# Editing a minibinder against a translation initiation inhibitor

The target is a translation initiation inhibitor from Pseudomonadota.

Target sequence: MMKLRYVAGMVMGAAVLSGCQAQSRAPEVVIVEDMPALGAYSSAVKAGGMVYVAGVVAYNPETQSFTPANIEAQTMQVFANLKQVLAAAGCDLEDVVKANVYLKNPADYATMNEVYSLHFPGYKPARTTVPGVDWGRDDILIEIDVIAKLP

Starting binder sequence: MDDDERVDITREELERRLEEVRELLGDDPNSPLGQIYEIGYRELRRSYRKGMKRSDLRFFNAFVDYILRKLQ

Predicted structure:
């Protein structure tokens, strides 16, 4: 009796396998309504138990304006935005395993790092920092993307 | 004492510390430290609405410490 039920489940596997292949080709897109993606990308995608977050700049969704060109303020705003995207994906900053930091001015590294460190008081994710980045706008000082592991 | 009760007590102290910082900064939200304070205060309000965790309190206390150090 028990063995016949398991064998019947294996026979249903062909239809299930077709469904599984279709599902595995389409990663889950994360939608953040007050911070919609403004180009040919998603704000984040979930795949393989991970969350891949697109680069976030210091746009303020509450005022619908860009944060003034102050590296401390823009770093704070970038993390505020990252937390909203991560929350929409079902996780938080403590789930981050990798951060990529892009800086316009190399001289801002130490000050950026002080504010960055406030957001990771215990576990610190792996990090790459790339200075000298130019977005073609004088008012963008920092951009951060992250990869997180879903809990 | 449970974690929810301890969080509530710590929350009252954090709010007192933030009010002291606002008084020290004055009424100029466009100053460099004023800009940072406004962002942090907005994030505090969001954390209250979502349910404040112990890690949130740790962040906001460190944030207050940061601003106080810059005011010296």
């Amino acid at each position: 009796m028990m063995k016949l039920r398991y064998v019947a489940g294996m026979v249903m596997g062909a239809a299930v396998l077709s469904g599984c292949q279709a599902q595995s080709r389409a990663p889950e897109v994360v939608i953040v309504e007050d911070m919609p993606a403004l180009g040919a990308y998603s704000s984040a995608v979930k795949a393989g138990g991970m969350v891949y977050v697109a680069g976030v700049v210091a746009y303020n969704p509450e005022t619908q304006s860009f944060t003034p060109a102050n590296i401390e303020a823009q770093t704070m705003q970038v993390f505020a935005n990252l937390k909203q995207v991560l929350a929409a994906a079902g996780c938080d900053l403590e789930d981050v395993v990798k951060a990529n930091v892009y800086l316009k001015n190399p001289a801002d590294y130490a000050t950026m790092n002080e504010v960055y460190s406030l957001h990771f008081p215990g576990y610190k994710p792996a990090r790459t920092t790339v200075p000298g980045v130019d977005w073609g706008r004088d008012d963008i000082l920092i951009e951060i993307d992250v990869i997180a592991k879903l809990p | 004492m449970d974690d929810d009760e301890r969080v509530d007590i710590t929350r009252e102290e954090l709010e007192r510390r933030l009010e002291e910082v606002r008084e020290l900064l004055g009424d100029d939200p466009n100053s460099p430290l004023g800009q940072i304070y406004e962002i942090g205060y907005r994030e505090l309000r969001r954390s209250y609405r979502k349910g404040m965790k112990r890690s949130d309190l740790r962040f906001f206390n460190a944030f207050v410490d940061y601003i106080l150090r810059k005011l010296q």

All structures and effects on binding described here are computed estimates, not measurements.

## Arg42Thr/Arg46Leu

In the binder's second helix, Arg42 and Arg46 form salt bridges with target Glu62. Arg42 also hydrogen-bonds to target Gln77, and Arg46 rests against target Gln84. Computed against the starting design, Arg42Thr/Arg46Leu is negative for binding.

Thr42 still touches Glu62 and Leu46 still touches Gln84, but the arginines' polar bonds are gone. Leaving Glu62 without a positive partner is a likely cost. The starting design remains the running best.

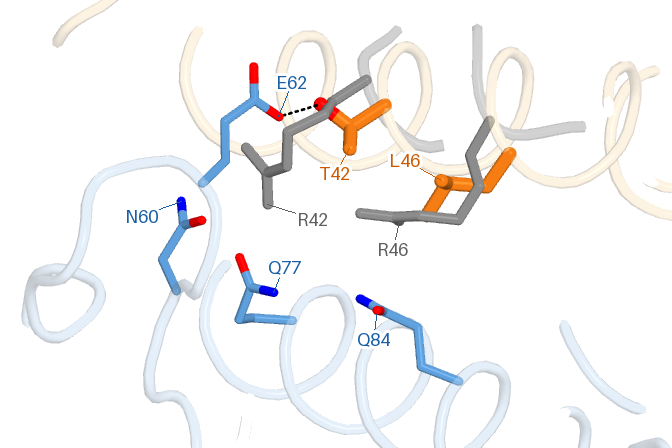
Arg42Thr/Arg46Leu near target Glu62, Gln77 and Gln84, with old side chains gray, new ones orange and target residues blue. Each close-up shows one of several predicted models, with close polar atoms joined by dashes; the discussion ignores those that don't recur across predictions.

## Ile39His/Arg46His

Binder Ile39, also in helix 2, lies against target Ala73, Met76 and Gln77, while Arg46 pairs with target Glu62. Consider histidine at both positions. Relative to the running best, predicted affinity is sharply lowered.

The binder cannot be placed reliably, so no new contacts can be described. A polar ring may fit poorly beside Ala73 and Met76, and a mostly uncharged histidine is a weak substitute for arginine. Neither edit is kept.

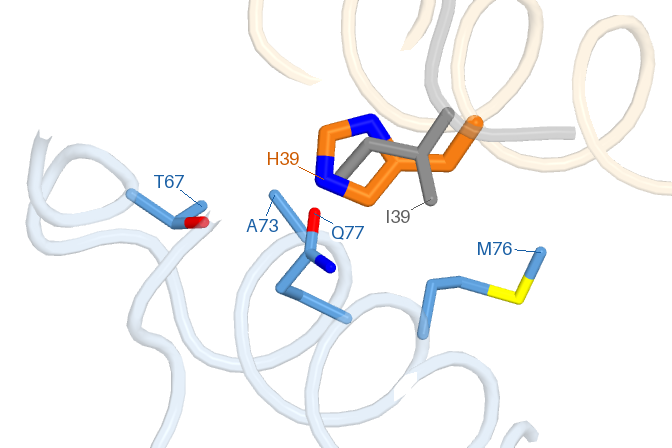
Ile39His beside target Ala73, Met76 and Gln77.

## Ile39Val/Arg42Asp

This variant shortens Ile39, which touches target Ala73, Met76 and Gln77, and reverses the charge of Arg42, a partner of target Glu62 and Gln77. The prediction flags a possible affinity gain.

Val39 keeps the same neighbors. Asp42 sits near the like charge of Glu62, but binder Arg49 now pairs with that glutamate, and binder Glu43 replaces Asp56 as the partner of target Lys83. A better fit for valine or the rearranged salt bridges could explain the gain. Both edits enter the running best.

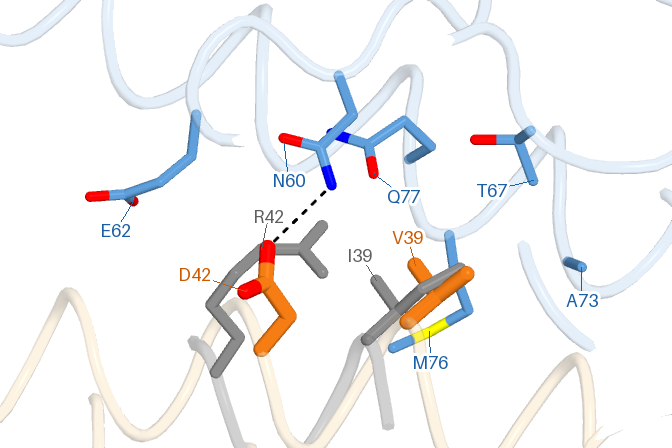
Ile39Val/Arg42Asp with target Glu62, Ala73, Met76 and Gln77.

## Asp4Arg/Ile36Ala

Asp4, in the binder's N-terminal loop, has no lasting target contact; Ile36, in helix 2, leans on target Glu72 and Ala73. When Asp4Arg/Ile36Ala is introduced, the modelled complex is about as tight as the running best.

Arg4 stays free, and Ala36 reaches the same residues as isoleucine, suggesting that isoleucine's extra bulk adds little. The edits are dropped.

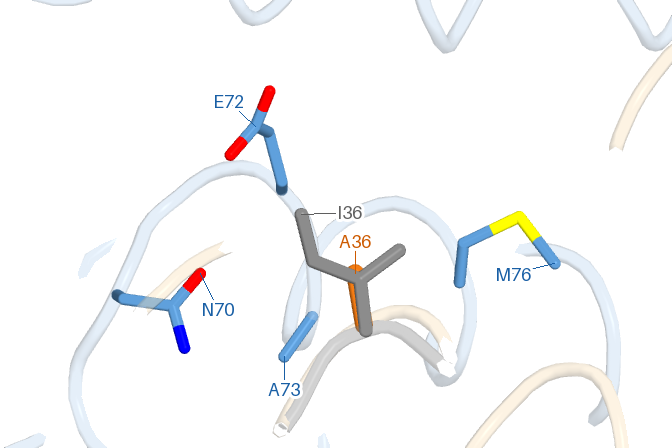
Ile36Ala next to target Glu72 and Ala73.

## Asp3Met/Ala62Lys

The binder's loop residue Asp3 has no steady partner, and its Ala62, in helix 3, only grazes target Leu118. In the presence of Asp3Met/Ala62Lys, predicted binding appears essentially unaffected.

Met3 finds no stable contact here, and Lys62 merely brushes target Leu118 and Pro121, which probably explains the indifference. The running best stands.

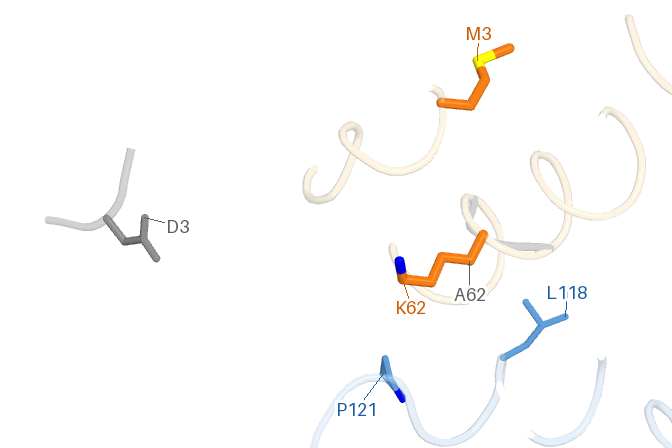
Ala62Lys and Asp3Met with target Leu118 and Pro121.

## Val39Ile/Tyr66Arg

Binder Val39 contacts target Ala73, Met76 and Gln77. Tyr66, in helix 3, hydrogen-bonds to target Glu72 and Glu114 and lies against these as well as Val115 and Leu118. Computed against the running best, Val39Ile/Tyr66Arg is strongly negative for binding.

Ile39 keeps valine's contacts. Arg66 forms salt bridges with the glutamates but leaves Val115 and Leu118, and binder Lys70 loses its bridge to Glu114. Charge pairing apparently cannot replace the ring's nonpolar contact, although Ile39 may share the blame. Both edits are discarded.

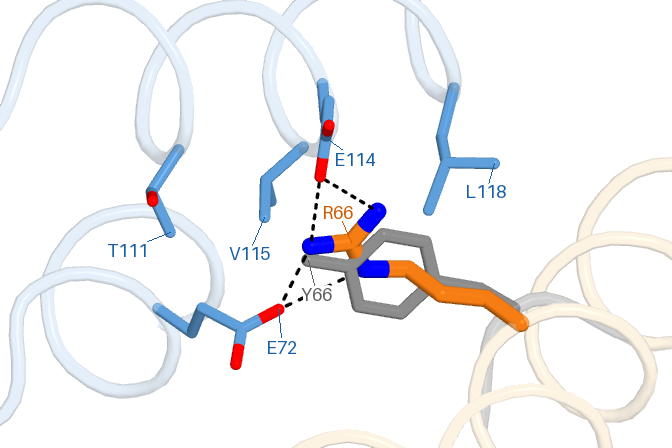
Tyr66Arg among target Glu72, Glu114, Val115 and Leu118.

## Pro32Val/Arg49Glu

In helix 2, Pro32 makes a backbone hydrogen bond to target Asn70, and Arg49 pairs with target Glu62. Consider Pro32Val/Arg49Glu. Relative to the running best, expected affinity is greatly lowered.

Val32 preserves the backbone bond, while Glu49 puts negative charge beside Glu62. Repulsion is a plausible cause, even though binder Arg45 now bridges to that glutamate; losing proline's rigidity may also matter. Neither edit is retained.

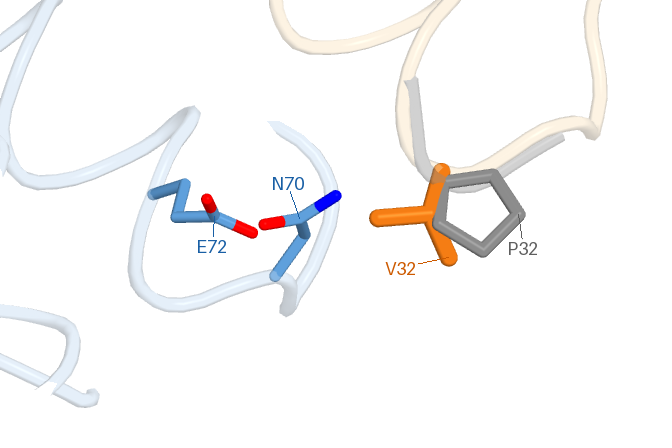
Pro32Val near target Asn70 and Glu72.

## Phe63Tyr/Tyr66Val

In helix 3, Phe63 touches target Met76, while Tyr66 spans target Glu72, Glu114, Val115 and Leu118. For Phe63Tyr/Tyr66Val, the prediction flags a possible large affinity loss.

Tyr63 keeps Met76 and adds Leu118. Val66 touches Glu114 and Leu118 but loses Glu72, Val115 and the hydrogen bonds. Valine is probably too short and too nonpolar for this site, though its effect is not isolated. The running best is unchanged.

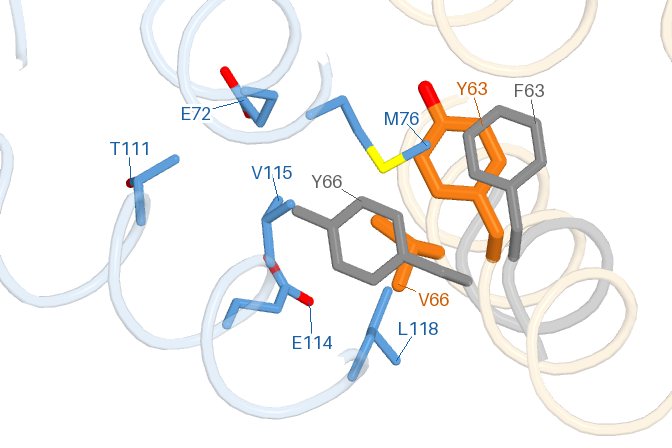
Tyr66Val and Phe63Tyr with target Glu72, Met76, Glu114 and Leu118.

## Ile36Leu/Lys50Arg

Binder Ile36 sits against target Glu72 and Ala73, and Lys50, farther along helix 2, scarcely reaches target Gln84. When Ile36Leu/Lys50Arg is introduced, the predicted strength of the complex is little different.

Leu36 trades Ala73 for target Met76. Arg50 approaches the like charge of target Lys83, and binder Arg46 loses its salt bridge to target Glu62. The changes may each be minor, or may cancel. The pair is not carried forward.

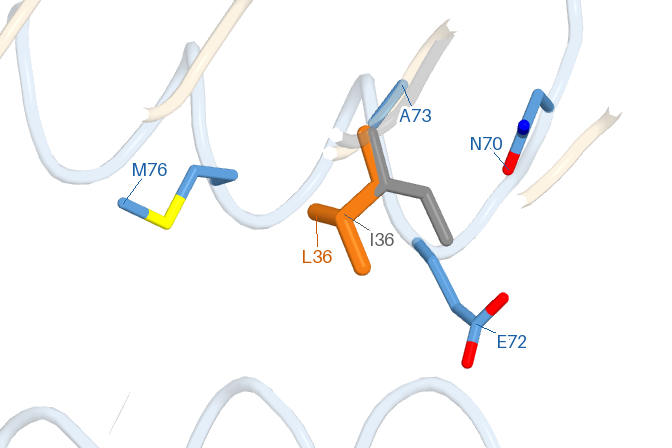
Ile36Leu beside target Glu72, Ala73 and Met76.

## Tyr66Phe/Lys70Tyr

Target Glu72 and Glu114 accept hydrogen bonds from binder Tyr66 and form salt bridges with binder Lys70, a turn farther along helix 3. In the presence of Tyr66Phe/Lys70Tyr, modelled binding appears greatly diminished.

Phe66 touches target Glu114 and Val115 but has no hydroxyl to donate, and Tyr70 offers only a neutral hydrogen bond to Glu114. This acidic patch seems to need the hydroxyl, the positive charge or both. The edits are dropped.

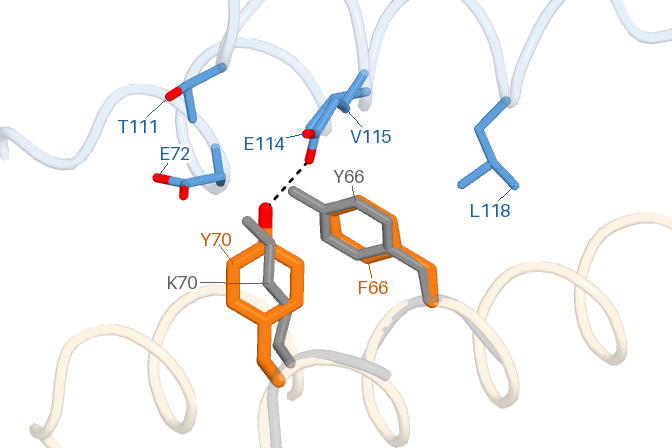
Tyr66Phe/Lys70Tyr facing target Glu72, Glu114 and Val115.

## Gln35Met/Arg49Gly

In helix 2, Gln35 rests on target Pro68 and hydrogen-bonds to target Asn70, while Arg49 bridges to target Glu62. Computed against the running best, Gln35Met/Arg49Gly is strongly negative for binding.

Met35 touches Pro68 and Asn70 without the hydrogen bond, and Gly49 has no lasting contact. Binder Pro32 also loses its bond to Asn70, as does Tyr66 to target Glu114. Lost polar anchors, perhaps with a helix loosened by glycine, could account for this. Neither edit is kept.

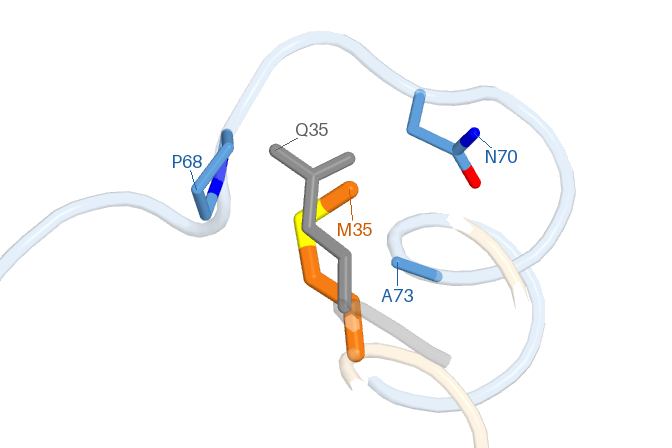
Gln35Met near target Pro68 and Asn70.

## Val39Ile/Asp42Ala

Binder Val39 meets target Ala73, Met76 and Gln77, and Asp42 lies near the like-charged target Glu62. Consider Val39Ile/Asp42Ala. Relative to the running best, predicted affinity is lowered.

Ile39 has the same neighbors, and Ala42 skims Glu62 without repelling it, so the contacts do not explain the loss. A preference for valine at position 39 would fit both this result and the earlier gain, but position 42 changes in both. Val39 and Asp42 stay.

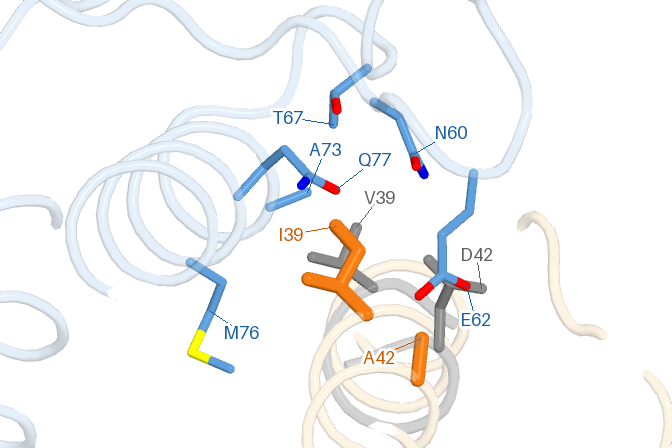
Val39Ile/Asp42Ala with target Glu62, Ala73, Met76 and Gln77.

## Lys50Tyr/Tyr66Arg

Binder Lys50 makes glancing contact with target Gln84, whereas Tyr66 bonds to target Glu72 and Glu114 and covers Val115 and Leu118. For Lys50Tyr/Tyr66Arg, the prediction flags a possible steep loss of affinity.

Tyr50 finds no steady partner. Arg66 again pairs with the glutamates while giving up the nonpolar residues, and binder Lys70 again loses Glu114. The same outcome with a different companion edit points to Tyr66Arg as the likely cause. The running best stands.

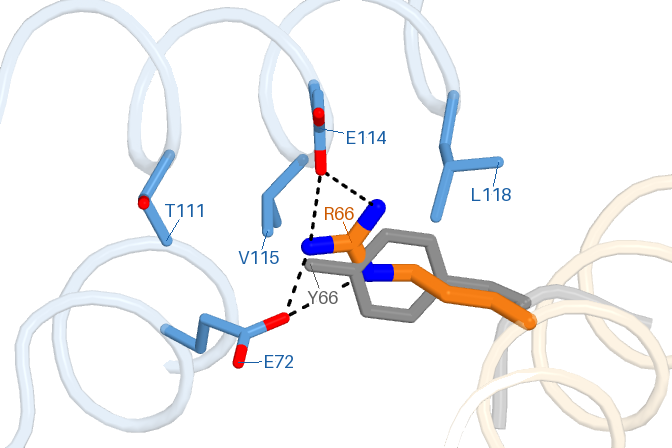
Tyr66Arg against target Glu72, Glu114, Val115 and Leu118.

## Asp3Met/Ile36Leu

Binder Asp3 has no settled contact, and Ile36 touches target Glu72 and Ala73. When Asp3Met/Ile36Leu is introduced, the complex is predicted to be tighter.

Leu36 lies against target Glu72 and Met76, and the binder's N-terminal loop docks. Met3 settles on target Gly122 and Tyr123, Asp4 meets target Pro121, and Arg6 hydrogen-bonds to the backbone of target Leu118. This broader interface probably supplies the gain. Each edit has already appeared in a neutral variant, so neither can be credited alone. Both join the running best.

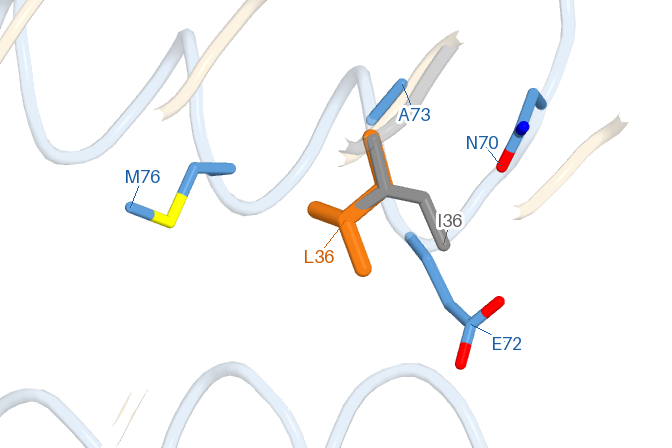
Ile36Leu with target Glu72, Ala73 and Met76.

## Leu36Ala/Ala62Lys

Binder Leu36 contacts target Glu72 and Met76, and Ala62 just reaches target Leu118. In the presence of Leu36Ala/Ala62Lys, computed binding appears diminished.

Ala36 touches Glu72 and target Ala73 but not Met76, while Lys62 remains peripheral. Binder Asp4 leaves target Pro121, and Arg6 loses its hydrogen bond. Either the shorter reach at position 36 or disturbance of the loop could be responsible. The edits are discarded.

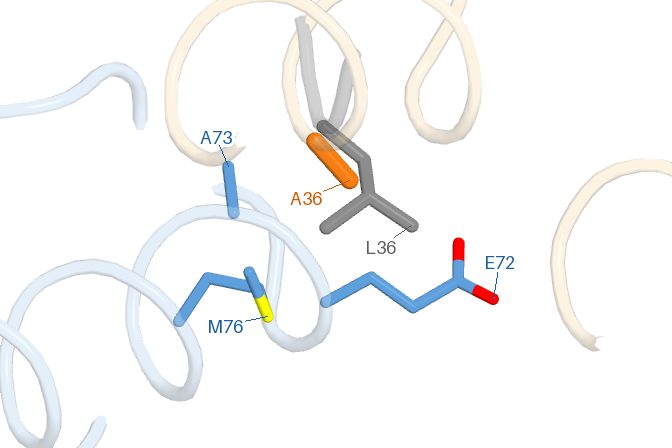
Leu36Ala beside target Glu72, Ala73 and Met76.

## Met3Glu/Gln35His

Binder Met3 lies on target Gly122 and Tyr123, and Gln35 engages target Pro68 and Asn70. Computed against the running best, Met3Glu/Gln35His is negative for binding.

Glu3 makes no stable contact, and the loop's Asp4 contact and Arg6 hydrogen bond disappear. His35 keeps Pro68 but loses the bond to Asn70. A charged side chain probably suits methionine's site poorly, and histidine may lack glutamine's bonding geometry. Neither edit is retained.

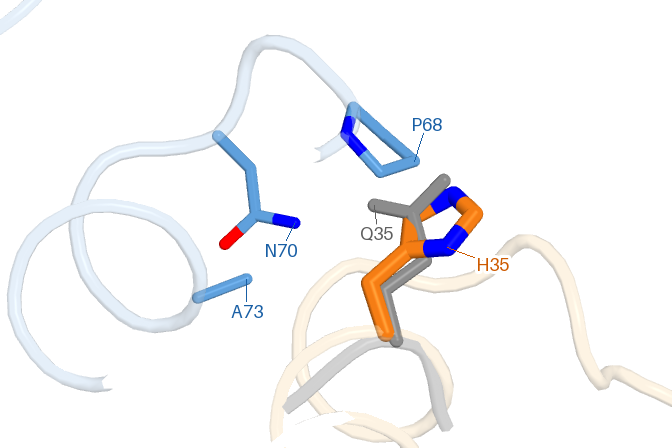
Gln35His next to target Pro68 and Asn70.

## Arg11Glu/Phe63Leu

Arg11, in the binder's first helix, has no regular target partner; Phe63 rests on target Met76. Consider Arg11Glu/Phe63Leu. Relative to the running best, expected affinity is lowered.

Glu11 stays off the target and Leu63 still touches Met76, so the direct contacts explain little. The effect may be indirect, since binder Asp4 leaves target Pro121 and Lys70 loses its bridge to target Glu72. The running best is unchanged.

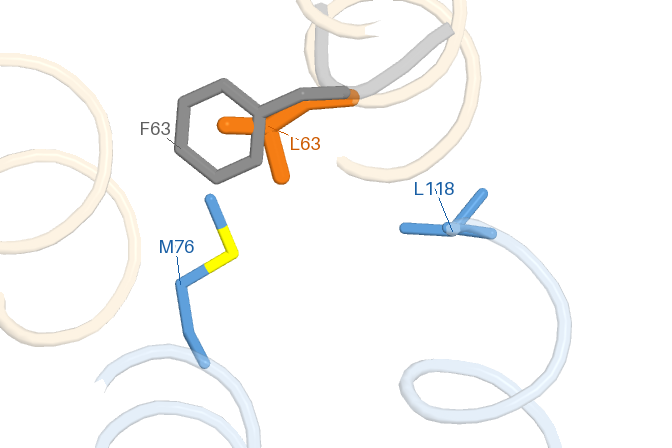
Phe63Leu near target Met76 and Leu118.

## Asp4Val/Val39His

Binder Asp4 touches target Pro121, and Val39 fits against target Ala73, Met76 and Gln77. For Asp4Val/Val39His, the prediction flags a possible large affinity loss.

Val4 disengages, and binder Arg6 loses its hydrogen bond. His39 reaches target Thr67 and hydrogen-bonds to Gln77 but leaves Met76. Both variants containing His39 fare very poorly, suggesting that this site disfavors a polar ring, though neither isolates the edit. The pair is dropped.

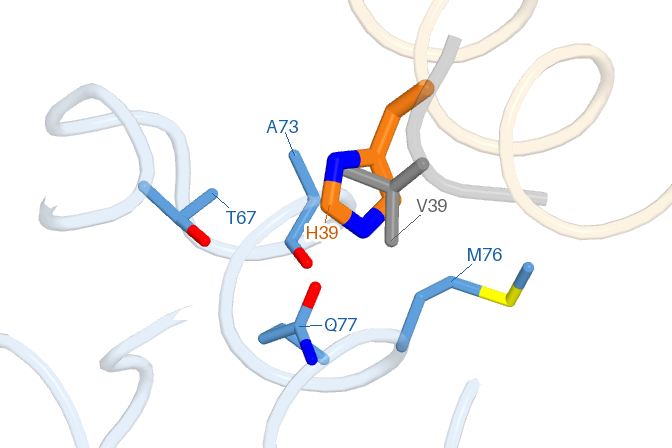
Val39His among target Thr67, Ala73, Met76 and Gln77.

## Asp3Met/Ile36Leu/Ile39Val/Arg42Asp

The best design overall carries these four edits and is predicted to bind far better than the starting design, with a confidently modelled interface.

Final binder sequence: MDMDERVDITREELERRLEEVRELLGDDPNSPLGQLYEVGYDELRRSYRKGMKRSDLRFFNAFVDYILRKLQ

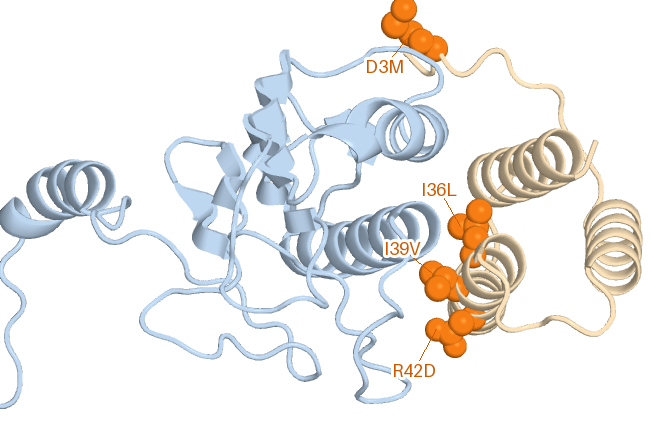
The final complex, with the target pale blue, the binder pale orange and side chains that differ from the start as orange spheres.

The predictions favor a nonpolar center around target Met76, built from binder Leu36, a compact Val39, Phe59 and Phe63. Beside it, they favor tyrosine at position 66, whose ring covers target Val115 and Leu118 while its hydroxyl joins binder Lys70 in engaging target Glu72 and Glu114.

At the edges, they favor complementary polar groups: binder Gln35 for target Asn70, Arg49 for target Glu62, and the unedited Glu43 and Lys53 for target Lys83 and Asp92. Nonpolar Met3, together with Leu36, appears to extend the interface to target Pro121, Gly122 and Tyr123.

Because the edits come in pairs, individual preferences remain inferences. The predictions argue most consistently against replacing Tyr66, placing histidine at position 39, and removing the binder's positive charge at position 49 opposite target Glu62.